Designing an antibody against Lipomyces acylphosphatase

The target is acylphosphatase from Lipomyces: MDPLRRIAFEVQGRVQGVGFRRFVERKALSIGDMSGWVLNAKNGAVKGEAQGAADDLERLIEALKSGPFSSRVDKVDYNFIHVISSETGFVIRPGRW

The starting antibody Fv, numbered sequentially along each chain, is: VH: QVQLQQSGPELVKPGASVKISCKASGYTFTYYYINWVKQRPGQGLEWIGRILPGNGETNYSEKFKGKATLTADKSSSTAYMHLSSLTSVDSAVYFCARPRGALVIGIALHYWGQGTSVTVSS VL: DILLTQSPAILSVSPGERVSLSCRASQSVSSYLHWYQQRTNGSPRPLIKYIEFSVSGIPSRFSGSGSGTDFTLNINSVESEDIADYFCQQTYGGPYTFGAGTKLELK

Predicted starting complex, target first:
């Protein structure tokens, strides 16, 4: 089985107000029942965390690089972080201001 | 291949207890919640609770607190549900089930055991 | 508890017909609404997760739709192997509840 991993990610570009958070939520759920969260950050980025099988996370990262139709993705940064338990699905969180 | 193999049918008297087993294979037992679900004839499905075998974490539906106790034995990759003080309303088929995702809750149950019939007779 | 109401309770159809099974929640369940099939003497199996996402290996004739409190499972051309009970489940709030089911049978 693929090892379980968790990432923190940040997507820069024209990525707010274009349906990006919903796009990420739908991809995470459809790819592999992944858990995590996504929000709009103060700096104009979309950021979040995702947890799942390593192969599923690779597919999610590739999806982040594309984004939804109306977006322009300039950069995707991510790093591995500790896995957690008892997380409820994948959710859109309120933005941080 | 993920499999959940449950223990066989139980015929018991009112007031007795029963312990149902759910032997897991084909995956890392400690990383996935085992959920338990009750099905009475003509009734829908009822979620009883879940256990994370890796650390023993449990969560129960309020309706089943005091009725069901969930445990897991990591060495045998087997989850257990103990049902106490049985009455006729406890007659049902009981399933163990596992989500697809590791360490995550609040998602659909993907892999199901074959069910264990419990009959409480006078 | 979040109540899920399924209708109809029993649906009799001919092979090839399109059917729609309803599930209504007593409050919003966001995207956390799933559909299961259970054949006679069988265990439930998931068909559709998160309103609309097909589980791998499920025939394309099954689809899901809806939002908020109103959800539908569609079978666009019923086959004989589709004779079963169908349940919706919400996993938005504990306890996770199921509908009472719709029994699909052939005329």
């Amino acid at each position: 089985m693929d090892p379980l991993r968790r990432i923190a990610f940040e997507v820069q570009g024209r990525v707010q107000g274009v349906g990006f958070r919903r796009f990420v939520e739908r991809k995470a759920l459809s790819i592999g029942d992944m858990s995590g969260w996504v929000l709009n950050a103060k700096n104009g980025a979309v950021k979040g965390e995702a947890q799942g099988a390593a192969d599923d996370l690779e597919r999610l990262i590739e999806a982040l690089k594309s984004g939804p139709f109306s977006s322009r993705v300039d950069k995707v940064d991510y790093n591995f972080i500790h896995v957690i338990s008892s997380e409820t699905g994948f959710v859109i969180r309120p933005g941080r201001w | 291949q993920v499999q959940l193999q449950q223990s066989g049918p139980e015929l018991v008297k009112p007031g007795a207890s029963v312990k149902i087993s759910c032997k897991a294979s084909g995956y890392t037992f400690t990383y996935y919640y085992i959920n338990w679900v009750k099905q009475r004839p003509g009734q829908g499905l009822e979620w009883i609770g879940r256990i994370l075998p890796g650390n023993g974490e449990t969560n129960y539906s309020e309706k089943f607190k005091g009725k069901a106790t969930l445990t897991a034995d990591k060495s045998s990759s087997t989850a257990y549900m103990h049902l106490s003080s049985l009455t006729s309303v406890d007659s049902a088929v009981y399933f163990c089930a596992r989500p697809r995702g590791a360490l995550v809750i609040g998602i659909a149950l993907h892999y199901w055991g074959q069910g264990t019939s419990v009959t409480v007779s006078s | 508890d979040i109540l899920l109401t399924q209708s109809p309770a029993i649906l009799s159809v001919s092979p090839g017909e399109r059917v729609s099974l309803s599930c209504r929640a007593s409050q919003s369940v966001s995207s956390y609404l799933h559909w299961y099939q259970q054949r006679t003497n069988g265990s439930p199996r998931p068909l559709i997760k998160y309103i609309e996402f097909s589980v791998s290996g499920i025939p394309s004739r099954f689809s899901g739709s809806g939002s908020g409190t109103d959800f539908t499972l569609n079978i666009n051309s019923v086959e004989s192997e589709d004779i079963a009970d169908y349940f919706c489940q919400q996993t938005y709030g504990g306890p996770y509840t199921f509908g009472a089911g719709t029994k699909l049978e052939l005329k």

Every structure and binding outcome here is a computed prediction, and nothing has been measured.

The binder with heavy Ile105 to Ala and light Lys49 to Ala is predicted to underperform the starting design. Ile105 in CDR-H3 packs against target Ser86 and Thr88 and makes backbone hydrogen bonds with Glu87 and Gly89; alanine keeps only the Thr88 and Glu87 contacts. Framework Lys49 gives up its salt bridge to target Asp33, and heavy Arg100 switches to Asp33 from Asp56. Either swap could be responsible. The starting design remains the current lead.

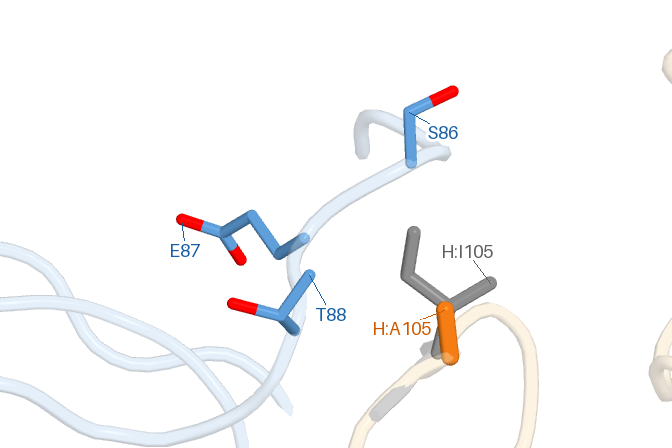
Heavy Ile105 to Ala beside target Ser86, Glu87 and Thr88, with the old side chain gray, the new one orange and target residues blue. Here and below, any dashes link polar atoms that lie close in one sampled model; the description keeps to bonds found in a majority of the models.

Introducing heavy Tyr32 to Ile, Tyr33 to Lys and Ala102 to Ser sharply lowers predicted affinity. In the current lead, heavy Tyr32 grazes target Met1, Tyr33 hydrogen-bonds to target Ser86, and Ala102 rests against target Leu4. The mutant cannot be placed reliably on the target, so its contacts offer no explanation.

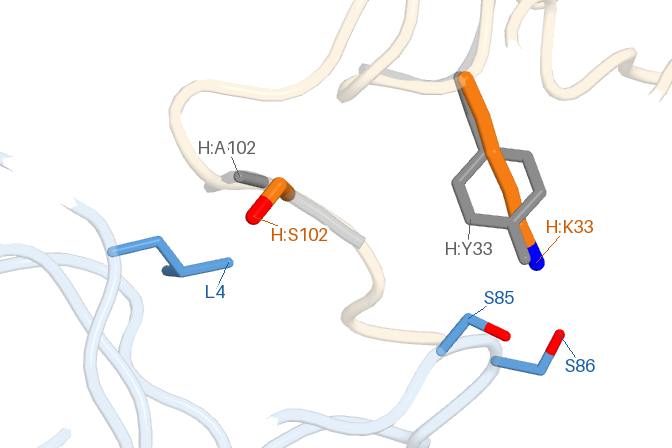
Heavy Ala102 to Ser and Tyr33 to Lys, laid onto the earlier pose near target Leu4, Ser85 and Ser86.

On the matter of light Lys49 to Met and Glu52 to Asp, predicted binding suffers. The shorter Asp52 in CDR-L2 preserves the salt bridge to target Arg26, but uncharged methionine only brushes target Asp33. Heavy Arg100 again leaves target Asp56 for Asp33. Both mutants lacking Lys49 fare worse, which suggests its charge is useful, though neither isolates it.

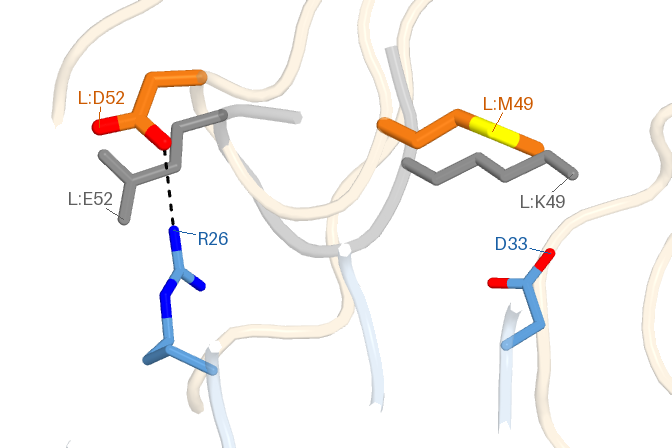
Light Glu52 to Asp and Lys49 to Met, with target Arg26 and Asp33.

Let's talk about light Pro95 to Val. It is predicted to help binding, and the mutant becomes the current lead. Neither residue at this CDR-L3 position touches the target consistently, and heavy Leu103 even loses its packing on target Ile84. The contacts do not explain the gain; freeing the backbone from proline's ring may act indirectly.

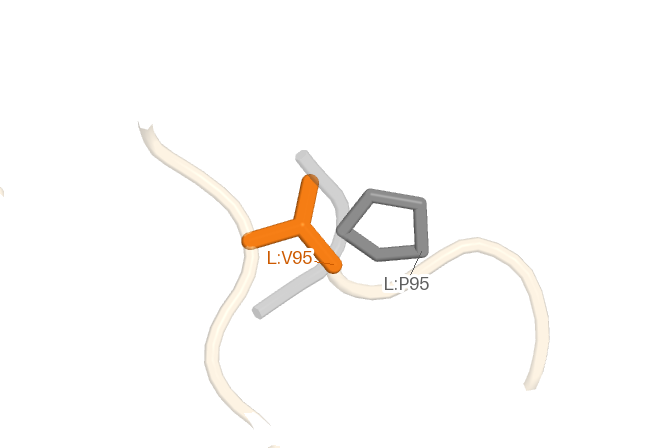
Light Pro95 to Val, with no target residue near enough to draw.

The binder with heavy Phe29 to Leu, Ala102 to Thr and Val104 to Gly is expected to fall far short of the current lead. Phe29 has no lasting target contact, while Ala102 and Val104 in CDR-H3 lie against target Leu4 and Ser35, respectively. No dependable pose emerges for the mutant. Glycine removes a packing side chain and may loosen the loop, but the three swaps cannot be separated.

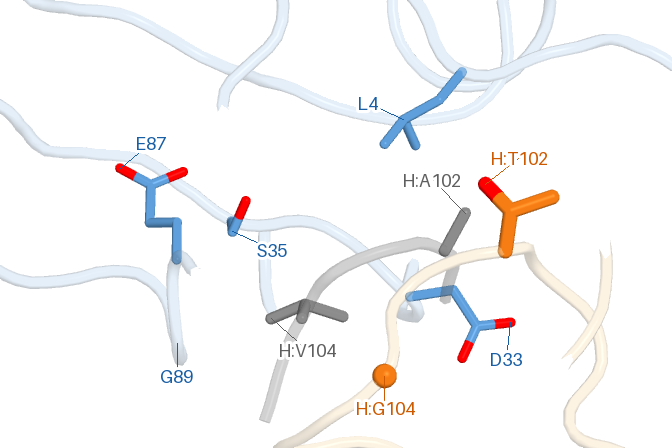
Heavy Ala102 to Thr and Val104 to Gly near target Leu4, Asp33 and Ser35.

Introducing heavy Tyr33 to Asp, heavy Ile107 to Leu and light Tyr32 to Phe leaves predicted affinity about the same. Asp33 on the heavy chain loses the tyrosine's hydrogen bond to target Ser86, while Leu107 packs more fully on target Asp33. Lacking a hydroxyl, light Phe32 drops the bond to the target Phe90 backbone but packs on Thr88, Gly89 and Val91. New packing may offset the lost polar contacts. The current lead stays.

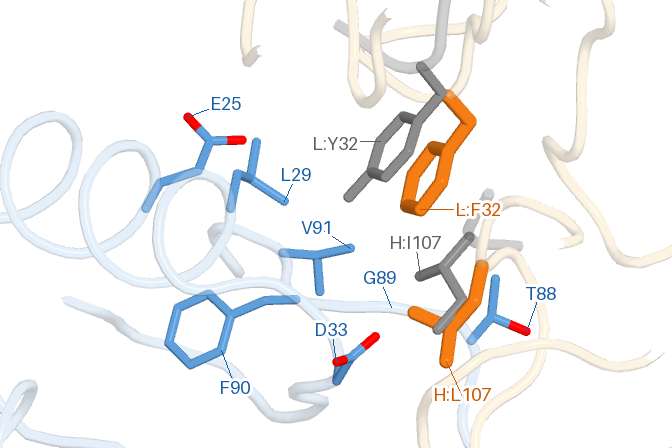
Light Tyr32 to Phe and heavy Ile107 to Leu, with target Asp33 and Thr88 through Val91.

On the matter of heavy Leu103 to Pro and light Glu52 to Gly, predicted binding suffers badly. Leu103 packs on target Leu4 and Ser85 and shares a backbone hydrogen bond with Ser86. Proline, which has no amide hydrogen to donate, keeps only Ser85. Glycine also removes the salt bridge to target Arg26, so two separate patches lose contacts at once.

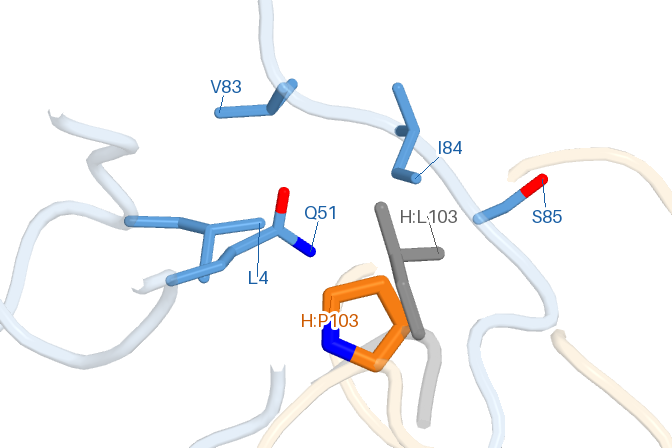
Heavy Leu103 to Pro near target Leu4, Ile84 and Ser85.

Let's talk about heavy Tyr33 to Arg and Gly101 to Asp. The pair is predicted to hurt binding severely, and the mutant has no trustworthy pose. The swaps replace the tyrosine that bonds to target Ser86 and a glycine that just reaches target Asp33. Putting a carboxylate beside that aspartate could cause both repulsion and crowding, though the arginine may contribute too.

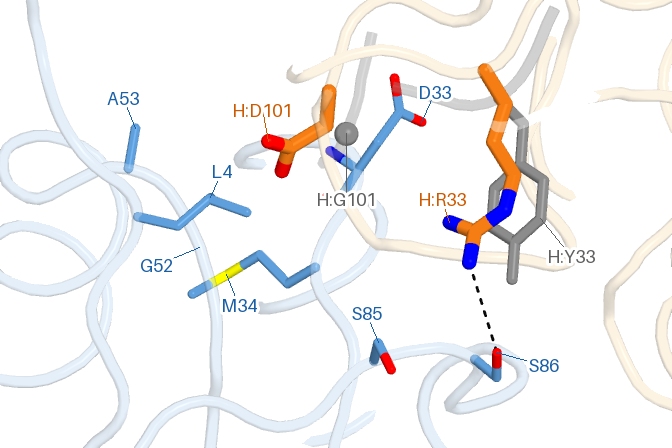
Heavy Gly101 to Asp and Tyr33 to Arg near target Asp33, Ser85 and Ser86.

The binder with heavy Tyr31 to Ser is predicted to roughly match the current lead, which is retained. Neither side chain at this CDR-H1 position holds a contact with the target, so the aromatic ring seems dispensable in this pose.

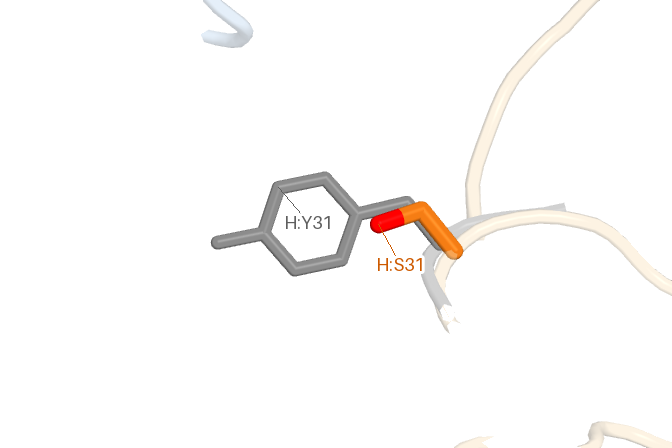
Heavy Tyr31 to Ser, with no target residue within drawing range.

Introducing heavy Tyr33 to Trp, heavy Leu103 to Ala and light Tyr32 to Lys lowers predicted affinity. Tryptophan trades the hydrogen bond to target Ser86 for packing there and a bond to the Ser85 backbone. Ala103 loses target Leu4 and the Ser86 backbone bond, much as proline does. Light Lys32 bonds to the target Thr88 backbone, giving up the tyrosine's contacts with Leu29, Gly89 and Phe90. Lost hydrophobic packing is a plausible cost.

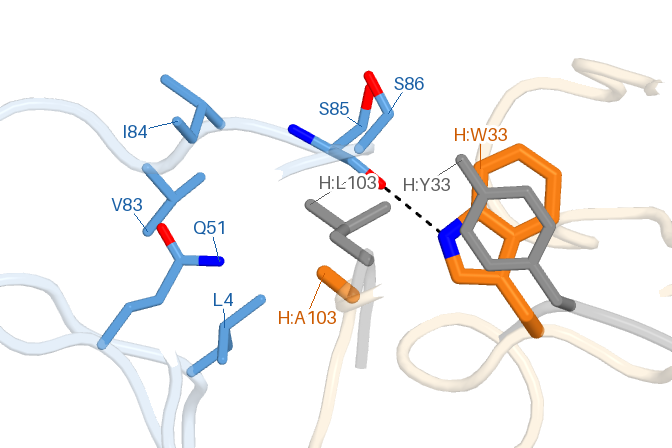
Heavy Leu103 to Ala and Tyr33 to Trp, with target Leu4, Ser85 and Ser86.

On the matter of heavy Ala102 to Arg, heavy Ile105 to Gly and light Ser31 to Lys, predicted binding improves, and this mutant becomes the current lead. The pose shifts. Arg102 packs on target Pro3, where alanine met Leu4, and Gly105 gives up the backbone bonds to target Glu87 and Gly89. Light Lys31 exchanges serine's hydrogen bonds to target Arg22 and Arg26 for packing on Glu25 and Leu29.

Heavy Arg100 gains a salt bridge to target Asp33, though it now sits near the like charge of Arg59, and heavy Tyr33 and Glu57 release target Ser86. Added positive charge may suit these acidic surroundings, but no single swap can be credited.

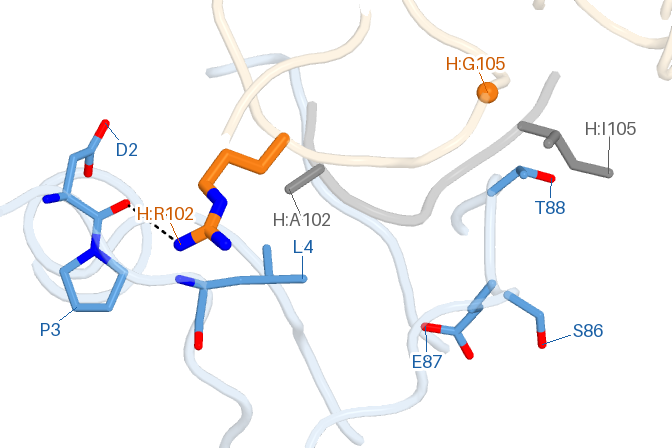
Heavy Ile105 to Gly and Ala102 to Arg, with target Asp2 through Leu4 and Ser86 through Thr88.

Let's talk about heavy Tyr31 to Ser and Ala108 to Pro. Together they help predicted binding, and both pass into the current lead. In the shifted pose Tyr31 packs on target Met1, which serine hardly reaches. Position 108 makes no regular contact either way, yet light Lys49 gains hydrogen bonds to the backbone of target Ser30 and Ile31. Proline may steady CDR-H3, but the serine's earlier neutrality comes from a different pose, so the credit stays shared.

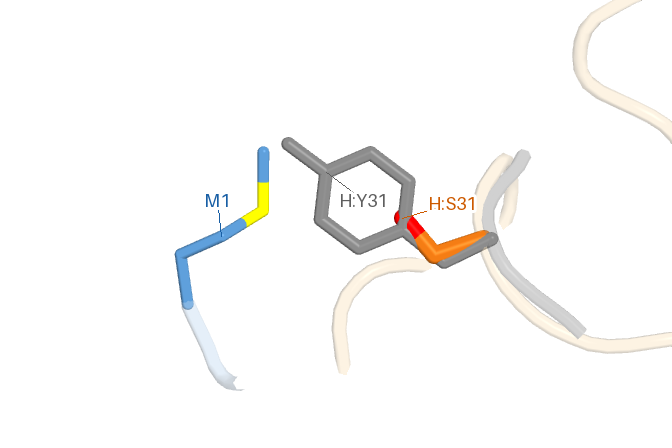
Heavy Tyr31 to Ser beside target Met1.

The binder with heavy Arg102 to Lys is predicted to underperform the current lead by a wide margin. Arginine by now hydrogen-bonds to the target Asp2 backbone and packs on Asp2 and Pro3. Lysine packs on Pro3 and Leu4 and loses Asp2. Since the charge is unchanged, the reach and hydrogen-bonding geometry of the guanidinium group probably matter.

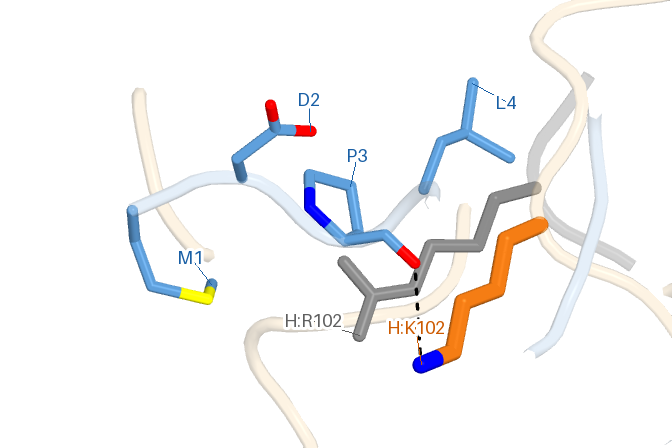
Heavy Arg102 to Lys beside target Met1 through Leu4.

Introducing heavy Thr28 to Val and light Tyr50 to Pro greatly lowers predicted affinity, leaving no convincing pose. In the current lead, Thr28 packs on target Met1 and Tyr50 on target Leu29. Valine is close to threonine in shape, whereas proline removes an aromatic ring and constrains CDR-L2. That makes proline the likelier cause, though it is not tested alone.

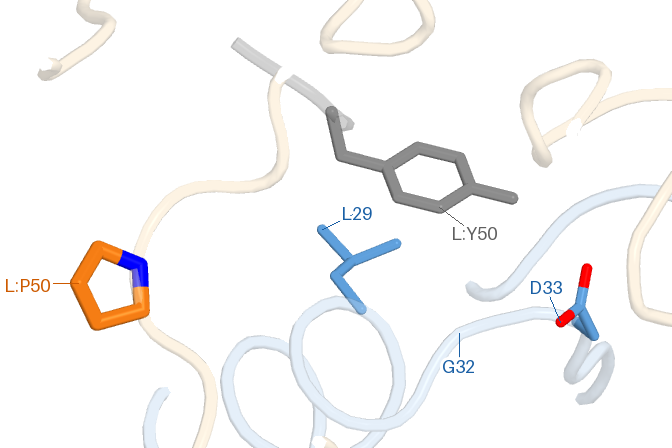
Light Tyr50 to Pro, laid onto the earlier pose near target Leu29, Gly32 and Asp33.

On the matter of heavy Arg100 to Tyr, predicted binding suffers greatly. Arginine forms salt bridges with target Asp33 and Asp56, while tyrosine only packs on Asp33. Light Lys49 also loses its bond to target Ile31. The two salt bridges appear to be worth much more than any relief from repulsion by target Arg59.

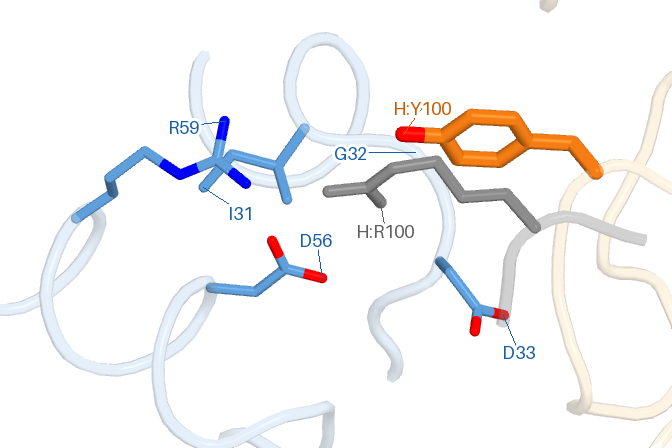
Heavy Arg100 to Tyr among target Asp33, Asp56 and Arg59.

The best design overall, predicted to bind far better than the start, carries heavy Ser31, Arg102, Gly105 and Pro108 with light Lys31 and Val95: VH: QVQLQQSGPELVKPGASVKISCKASGYTFTSYYINWVKQRPGQGLEWIGRILPGNGETNYSEKFKGKATLTADKSSSTAYMHLSSLTSVDSAVYFCARPRGRLVGGIPLHYWGQGTSVTVSS VL: DILLTQSPAILSVSPGERVSLSCRASQSVSKYLHWYQQRTNGSPRPLIKYIEFSVSGIPSRFSGSGSGTDFTLNINSVESEDIADYFCQQTYGGVYTFGAGTKLELK

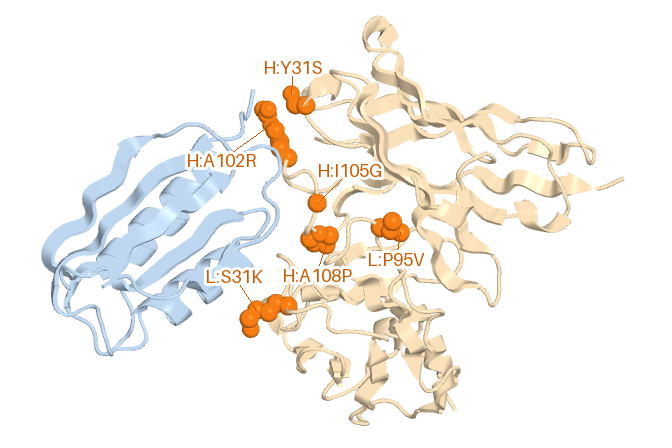
The final complex, with the target pale blue, the binder pale orange and side chains that differ from the start as orange spheres.

The predictions favor two CDR-H3 arginines, each supported by a single swap: heavy Arg100 bridging target Asp33 and Asp56, and heavy Arg102 holding Asp2 and Pro3. With less direct evidence, they favor a sizeable hydrophobic side chain at heavy 103, where leucine covers target Leu4 and Asp33 through Ser35. Along the target helix, the favored design packs light Lys31, Tyr50 and Phe53 around Leu29, pairs an acid at light 52 with Arg26, and offers light Lys49 to the backbone of Ser30 and Ile31. An aromatic ring at light 32 suits target Gly89.

Avoid tyrosine at heavy 100 and lysine at heavy 102. On the evidence of combined swaps, be wary of an acid at heavy 101, of shrinking heavy 103 or 104, of removing the charges at light 49 and 52, and of proline at heavy 103 or light 50. Positions outside the interface also deserve attention, since valine at light 95 improves predicted binding without any lasting contact of its own.